# Side-chain changes in a minibinder against a YdhG-like domain-containing protein

Target, a YdhG-like domain-containing protein: MTIAETIDDYIAKQNTWQSEQLAEFRKLVLSNDAVQEAWKWSVPVFLVEGKLVCAMSTFKDHIKFNFFQGASLHDQAGLFNSGLDSKQHRSINTSTGEVIDWPKLQQLVDEATTYAKGA

Starting binder, 71 residues: MTKEEILEIAEDKLDYFYVRKGDFDPETELLINEIISFIDELKKSKNVSEETIREFFRLLREFEKEVKKLQ

Computed backbone of the complex, before any changes:
């Protein structure tokens, strides 16, 4: 099974609201052709030039978007709400009924991708 | 084993922890925090003693046991 098929299956097995949000995040991250998806720690992970950018995962009552170098990012819109005790990592935890600001999330992902490339 | 090799293992476990944080019970969370503190001290140290290496891997083994209990 390919990495893409593995990630397809991961997304499909979640609750409907989670599946929809994960599919949208995946599309958002992969909108940059330099980004590659991978399967690690039993979740989808995204890389640029072999370097970790972000990951997405589900829990019983929320989704997590984890940014491996999140502490080094501006996060101008203030989207990070978890992992604030980490020297490197930041996350966005979002639950059903919460509205994701996709344009601002795109800006954050673009910043993270640029940072990971060594900018 | 070199300091660089130990740090590579440690960073992989740290990445794993933060990606999966939320899946662990409170006792396992405390153990993870101990491992994080150890990694921070390891990064500050010029030299890594054999005792330091043994303690790091003891903590990792304890963490893996706790993870297996949850699965």
């Amino acid at each position: 099974m390919t990495i893409a098929e593995t990630i397809d299956d991961y997304i499909a097995k979640q609750n409907t609201w989670q599946s929809e949000q994960l599919a949208e995040f995946r599309k958002l991250v992969l909108s940059n052709d330099a980004v590659q998806e991978a399967w690690k720690w039993s979740v989808p992970v995204f890389l640029v030039e072999g370097k970790l950018v972000c990951a997405m995962s589900t829990f019983k009552d929320h989704i997590k978007f984890n940014f491996f170098q999140g502490a080094s990012l501006h996060d101008q819109a203030g989207l990070f709400n978890s992992g604030l005790d980490s020297k490197q990592h930041r996350s966005i935890n979002t639950s059903t009924g919460e509205v994701i600001d996709w344009p601002k999330l795109q800006q954050l992902v673009d910043e993270a991708t640029t940072y990971a490339k060594g900018a | 084993m070199t300091k660089e090799e130990i740090l590579e293992i440690a960073e992989d476990k740290l990445d794993y922890f933060y990606v999966r944080k939320g899946d662990f019970d409170p006792e396992t969370e405390l153990l993870i925090n101990e491992i994080i503190s150890f990694i921070d001290e390891l990064k500050k140290s010029k030299n890594v003693s054999e005792e330091t290496i043994r303690e790091f891997f003891r903590l990792l083994r304890e963490f893996e046991k706790e993870v297996k209990k949850l699965q």

The binder's first helix and the following loop lie against target strand residues K40, F59 and K64 and target loop residues W41, F68, S86 and H89. All structures and binding outcomes here are computed, not measured. Each variant is made from, and compared with, the best design so far. Residues are the binder's unless marked as the target's.

1. Y16E and R20Y alter helix 1, where Y16 rests on target W41 and R20 hydrogen-bonds to its backbone. Predicted engagement improves, and both changes are kept. Those contacts persist, Y20 adds packing on target F59, and D12 and Q71 reach target W41 and S42, respectively. The new aromatic pairing may help, though neither change is tested alone.

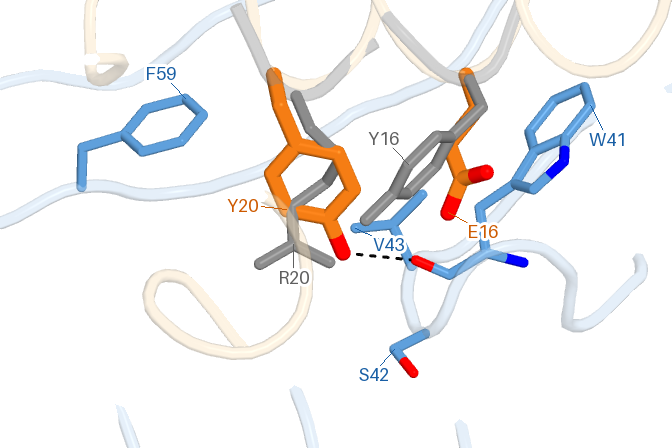
R20Y and Y16E near target W41 and F59, with old side chains gray, new ones orange and target residues blue. Each close-up shows one of several predicted models, with close polar atoms joined by dashes; the discussion ignores those that don't recur across predictions.

2. D12I, Y18F and V19I are examined in helix 1. D12 pairs with target K40, Y18 lies on target S86 and H89, and V19 packs against target W41, V43 and F68. Predicted binding is diminished. F18 shifts and I19 reaches target N66, but isoleucine at 12 cannot form the salt bridge, a plausible cost.

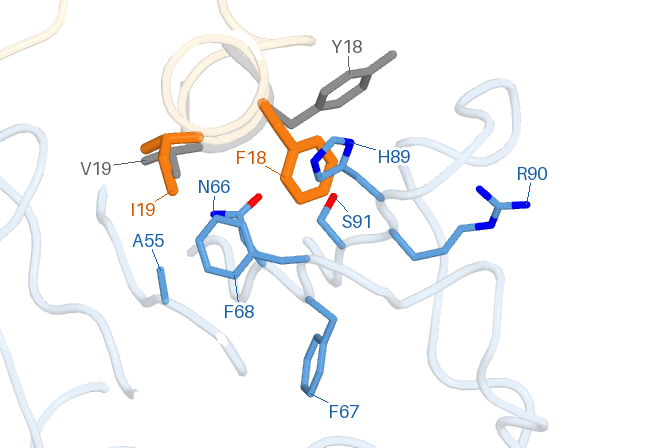
V19I and Y18F near target N66, F68 and H89.

3. The binder is altered by A10L, at a helix 1 position without steady contact, and V19I, beside target W41, V43 and F68. Its modelled grip loosens. I19 adds target A55 but lacks valine's backbone bond to target S57. K21 pairs with target D85, and Q71 leaves target S42. These mixed shifts offer no clear explanation.

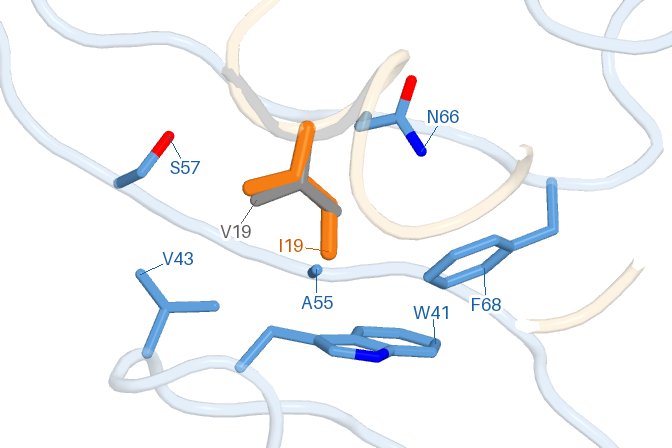
V19I among target W41, V43, A55 and F68.

4. L14D replaces a helix 1 leucine that grazes target H89, and P26K a helix 2 proline without steady contact. The effect on computed binding is strongly detrimental, and no reliable pose emerges. Aspartate is a poor helix former and proline constrains the backbone, so either change might disturb the binder's shape.

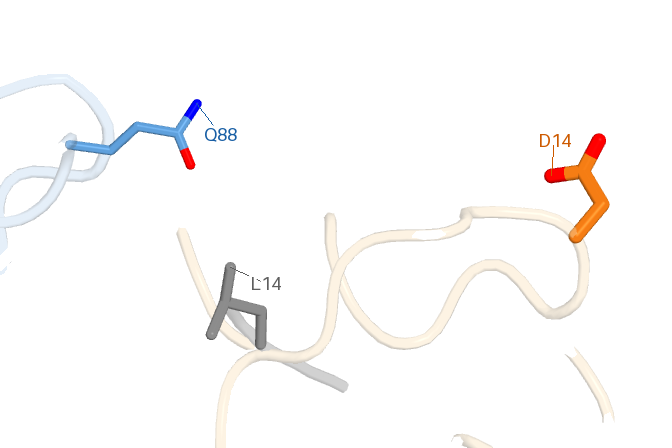
L14D near target Q88, with the variant laid onto the earlier design's pose.

5. D15V and Y20V alter helix 1. D15 lies on target W41 and F68 and hydrogen-bonds to target H89, while Y20 spans target W41 and F59. The variant is a heavy loss for predicted binding and cannot be placed with confidence. Valine offers neither a carboxylate nor a ring, which probably leaves both sites poorly matched.

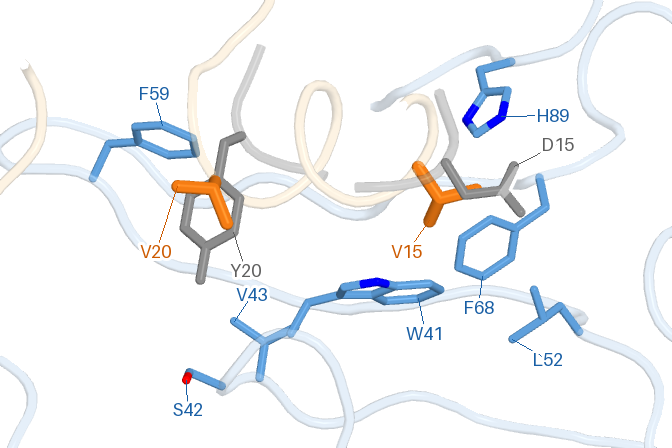
D15V and Y20V near target W41, F59, F68 and H89.

6. V19I, D23E and N33D are combined. V19 sits against target W41, V43 and F68, loop residue D23 touches target F59, and N33 in helix 2 has no steady partner. Predicted engagement improves, and all are carried forward. E23 adds a hydrogen bond to target H62 and a salt bridge to target K64, plausibly helped by its longer reach. I19 gains target N66 and a backbone bond to target K64, and D40 pairs with target K87. V19I also appears in variants 2 and 3, so its own value is uncertain.

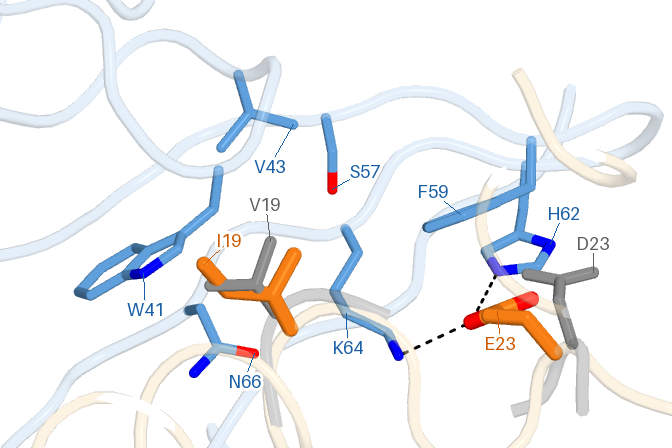
V19I and D23E near target V43, F59, H62 and K64.

7. E16L, K21T and E23Q are examined. E16 rests on target W41, loop residue K21 makes a backbone bond to target K64, and E23 engages target F59, H62 and K64. Predicted binding is greatly diminished. L16 and Q23 still pack, but the bonds from positions 19, 21 and 23 to target K64 disappear, as does that to target H62. Neutralizing E23 is a likely contributor.

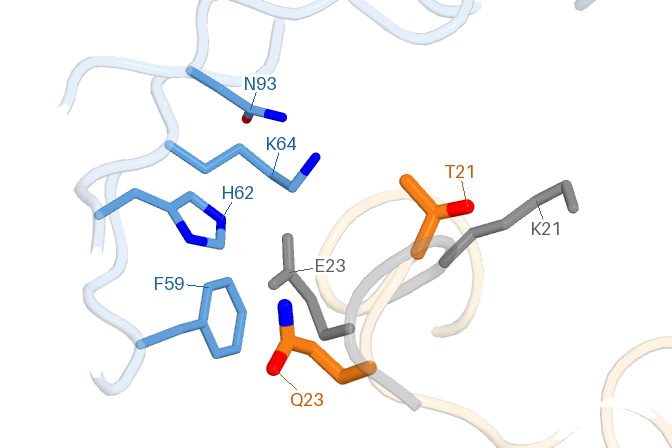
E23Q and K21T near target F59, H62 and K64.

8. The binder is altered by D12N, E16Y and E23D, at residues contacting target K40, W41 and K64, respectively. Its modelled grip loosens sharply. Y16 and D23 keep their predecessors' contacts, whereas neutral N12 loses the salt bridge. The missing charge is the most visible suspect, though the other changes may contribute.

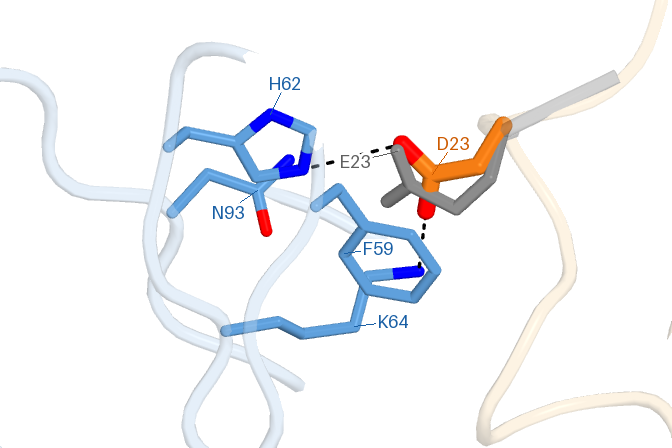
E23D near target F59, H62 and K64.

9. E16L, Y18H and K21E replace residues touching target W41, target S86 and H89, and target K64, respectively. The effect on computed binding is strongly detrimental. H18 hydrogen-bonds to target N66 and H89 but leaves target S86, while I19 and D40 lose their links to target K64 and K87. The smaller ring and reversed charge may unsettle the fit.

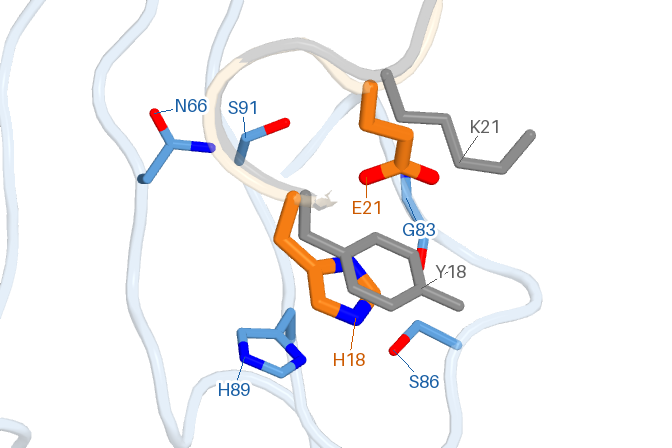
Y18H and K21E near target N66, S86 and H89.

10. K3R and F17A alter helix 1 positions that have no steady target contact. The pair is a gain for predicted binding and is kept. Neither new residue engages the target, but L14 now packs on target H89. Any benefit is presumably indirect, perhaps through how the helix settles.

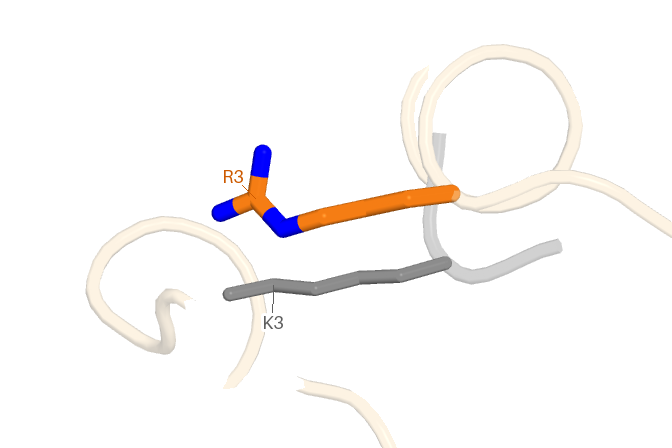
K3R, with no target residue close enough to be drawn.

11. D12E lengthens the acid paired with target K40, and Y18F removes the hydroxyl from the ring on target S86 and H89. Predicted engagement is reduced. The salt bridge and packing survive, and position 18 keeps its backbone bond to target N66 but loses that to target K64. Even conservative changes may disturb the local geometry.

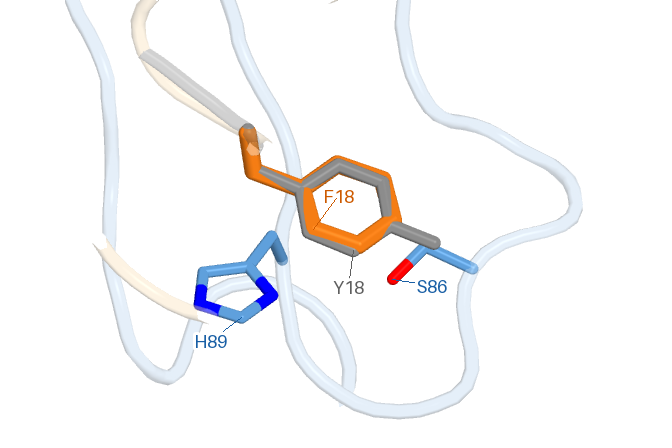
Y18F beside target S86 and H89.

12. I6L and E11D in helix 1 are examined with L30N in helix 2. Of the old residues, only E11 brushes the target, at Q88. Predicted binding is enhanced, and all are retained. None makes steady contact, but L70 in helix 3 now packs on target F59 while Q71 leaves target S42, suggesting an indirect adjustment of the helices.

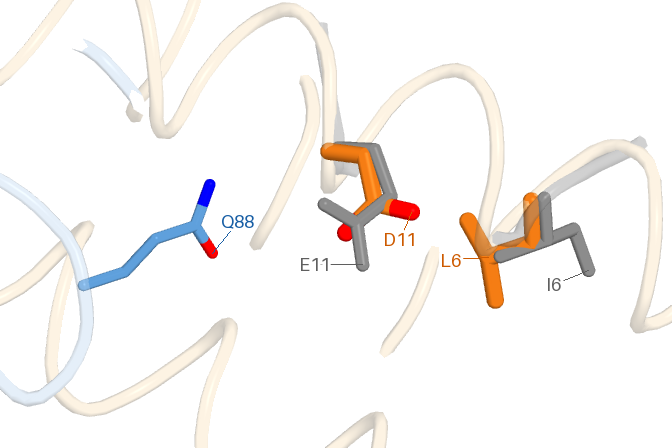
E11D and I6L, with target Q88.

13. The binder is altered by D12R, E16K and I19H. D12 pairs with target K40, all three old residues touch target W41, and I19 also packs on target V43, N66 and F68. Its modelled grip loosens sharply. K16 still packs, but R12 disengages, H19 only hydrogen-bonds to target S57, and L14 and D15 lose their hold on target H89. Repulsion from target K40 and a polar ring in a largely nonpolar patch are likely causes.

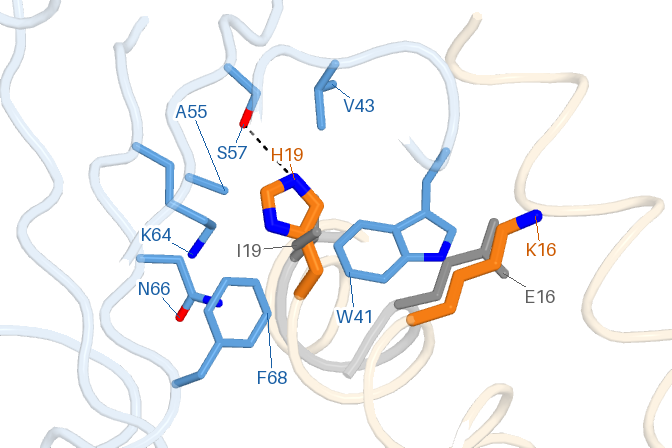
I19H and E16K near target W41, V43, S57 and F68.

14. Y18H, K21Y and E23H replace the ring on target S86 and H89 and the two loop residues bonded to target K64. The effect on computed binding is strongly detrimental. Y21 keeps the backbone bond, but H18 leaves target S86 and H23 retains only target F59. Losing the acid's bonds to target H62 and K64 probably matters.

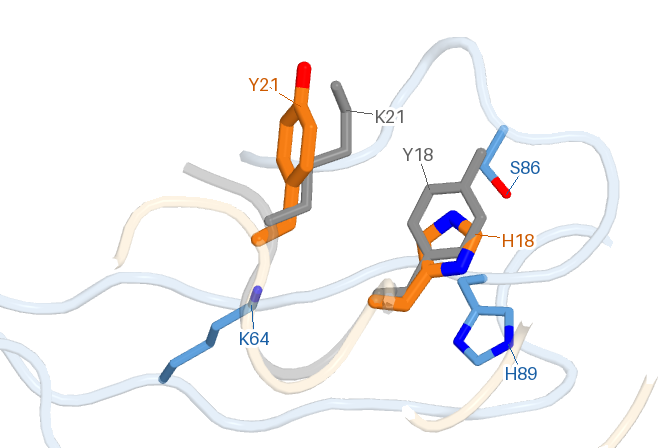
Y18H and K21Y near target K64, S86 and H89.

15. E16R and I19L alter two residues packed on target W41, with I19 also against target V43, N66 and F68. The pair is a heavy loss for predicted binding. R16 still packs, but L19 loses target V43 and the backbone bond to target K64, and Y18 and Y20 lose hydrogen bonds. Leucine's different branching, or positive charge near target K40, may displace the helix.

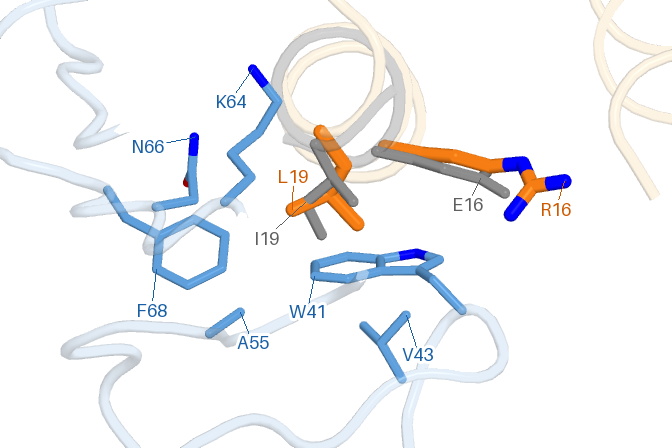
I19L and E16R near target W41, V43 and F68.

16. K21E reverses the charge of a residue backbone-bonded to target K64, and L70I reshapes the side chain on target F59. Predicted engagement is greatly reduced. Both contacts remain, but I19 loses its backbone bond to target K64, as in variant 9, which shares K21E. The contacts alone do not explain so large a drop.

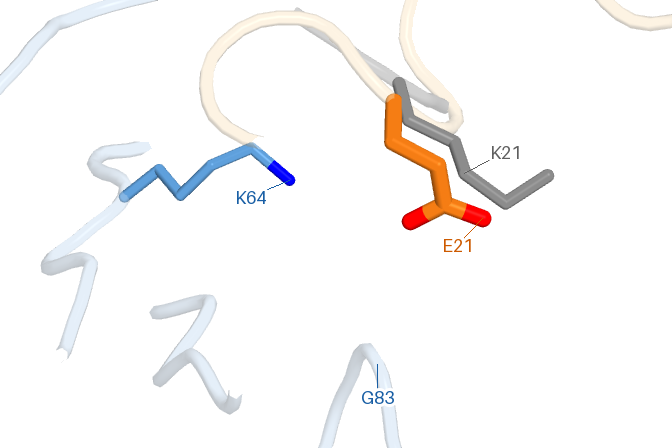
K21E near target K64 and G83.

17. D12E, L14T and I19L are examined, at residues touching target K40 and W41, target H89, and the patch around target V43, respectively. Predicted binding is diminished. E12 keeps the salt bridge but not the hydrogen bond to target W41, T14 only skims target H89, and L19 retains just target V43. Leucine again appears to fit this patch less fully than isoleucine.

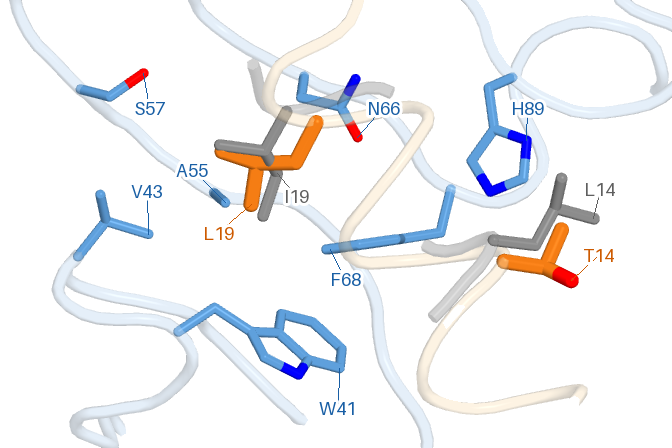
I19L and L14T near target W41, V43, F68 and H89.

18. The binder is altered by D15A, Y18M and E23D. D15 hydrogen-bonds to target H89, Y18 engages target N66, S86 and H89, and E23 bonds to target H62 and K64. Its modelled grip loosens sharply. Some packing remains at each position, but all these polar bonds vanish, which probably explains the drop. Aspartate at 23 kept its bonds in variant 8, so its reach seems to depend on context.

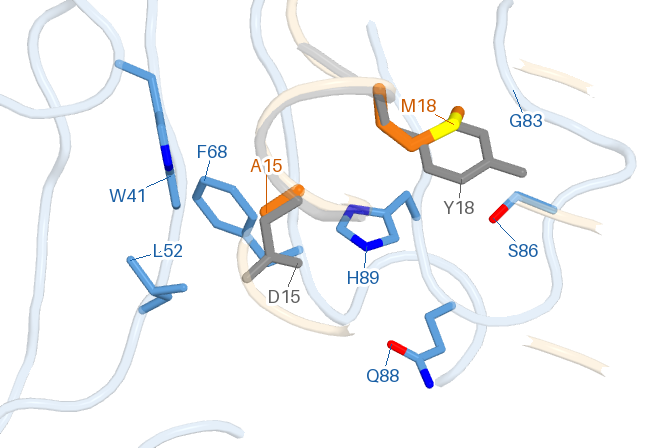
D15A and Y18M near target W41, F68, S86 and H89.

The best design overall is variant 12, which also carries the changes of variants 1, 6 and 10. It has a confidently modelled interface and is predicted to bind far better than the starting design.

Final binder: MTREELLEIADDKLDEAYIYKGEFDPETENLIDEIISFIDELKKSKNVSEETIREFFRLLREFEKEVKKLQ

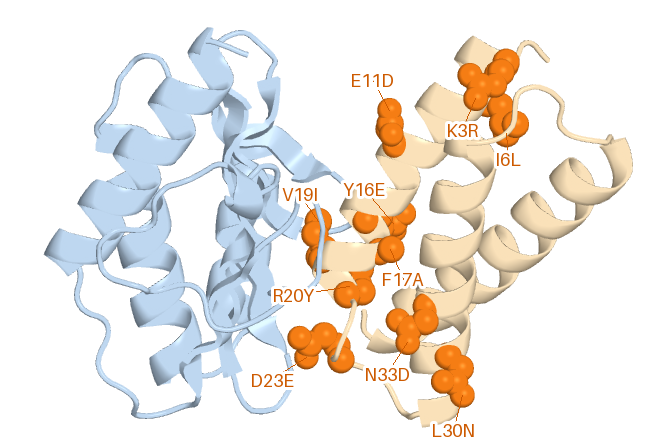
The final complex, with the target pale blue, the binder pale orange and side chains that differ from the start as orange spheres.

The predictions favor a nonpolar core contact flanked by well-placed acids. Isoleucine at 19 fits against target W41, V43, N66 and F68. Aspartate at 12 pairs with target K40, aspartate at 15 bonds to target H89, and glutamate at 23 reaches target H62 and K64. Tyrosine suits position 18, on target S86 and H89, and position 20, between target W41 and F59. The favored design also has E16 on target W41, K21 bonded through the backbone to target K64, D40 paired with target K87, and leucines at 14 and 70 on target H89 and F59.

The predictions argue against removing the acids at 12, 15 and 23, placing positive charge at 12 or 16, using leucine or histidine at 19, and replacing Y18 or K21. Because every variant combines changes, these preferences remain inferences rather than isolated effects.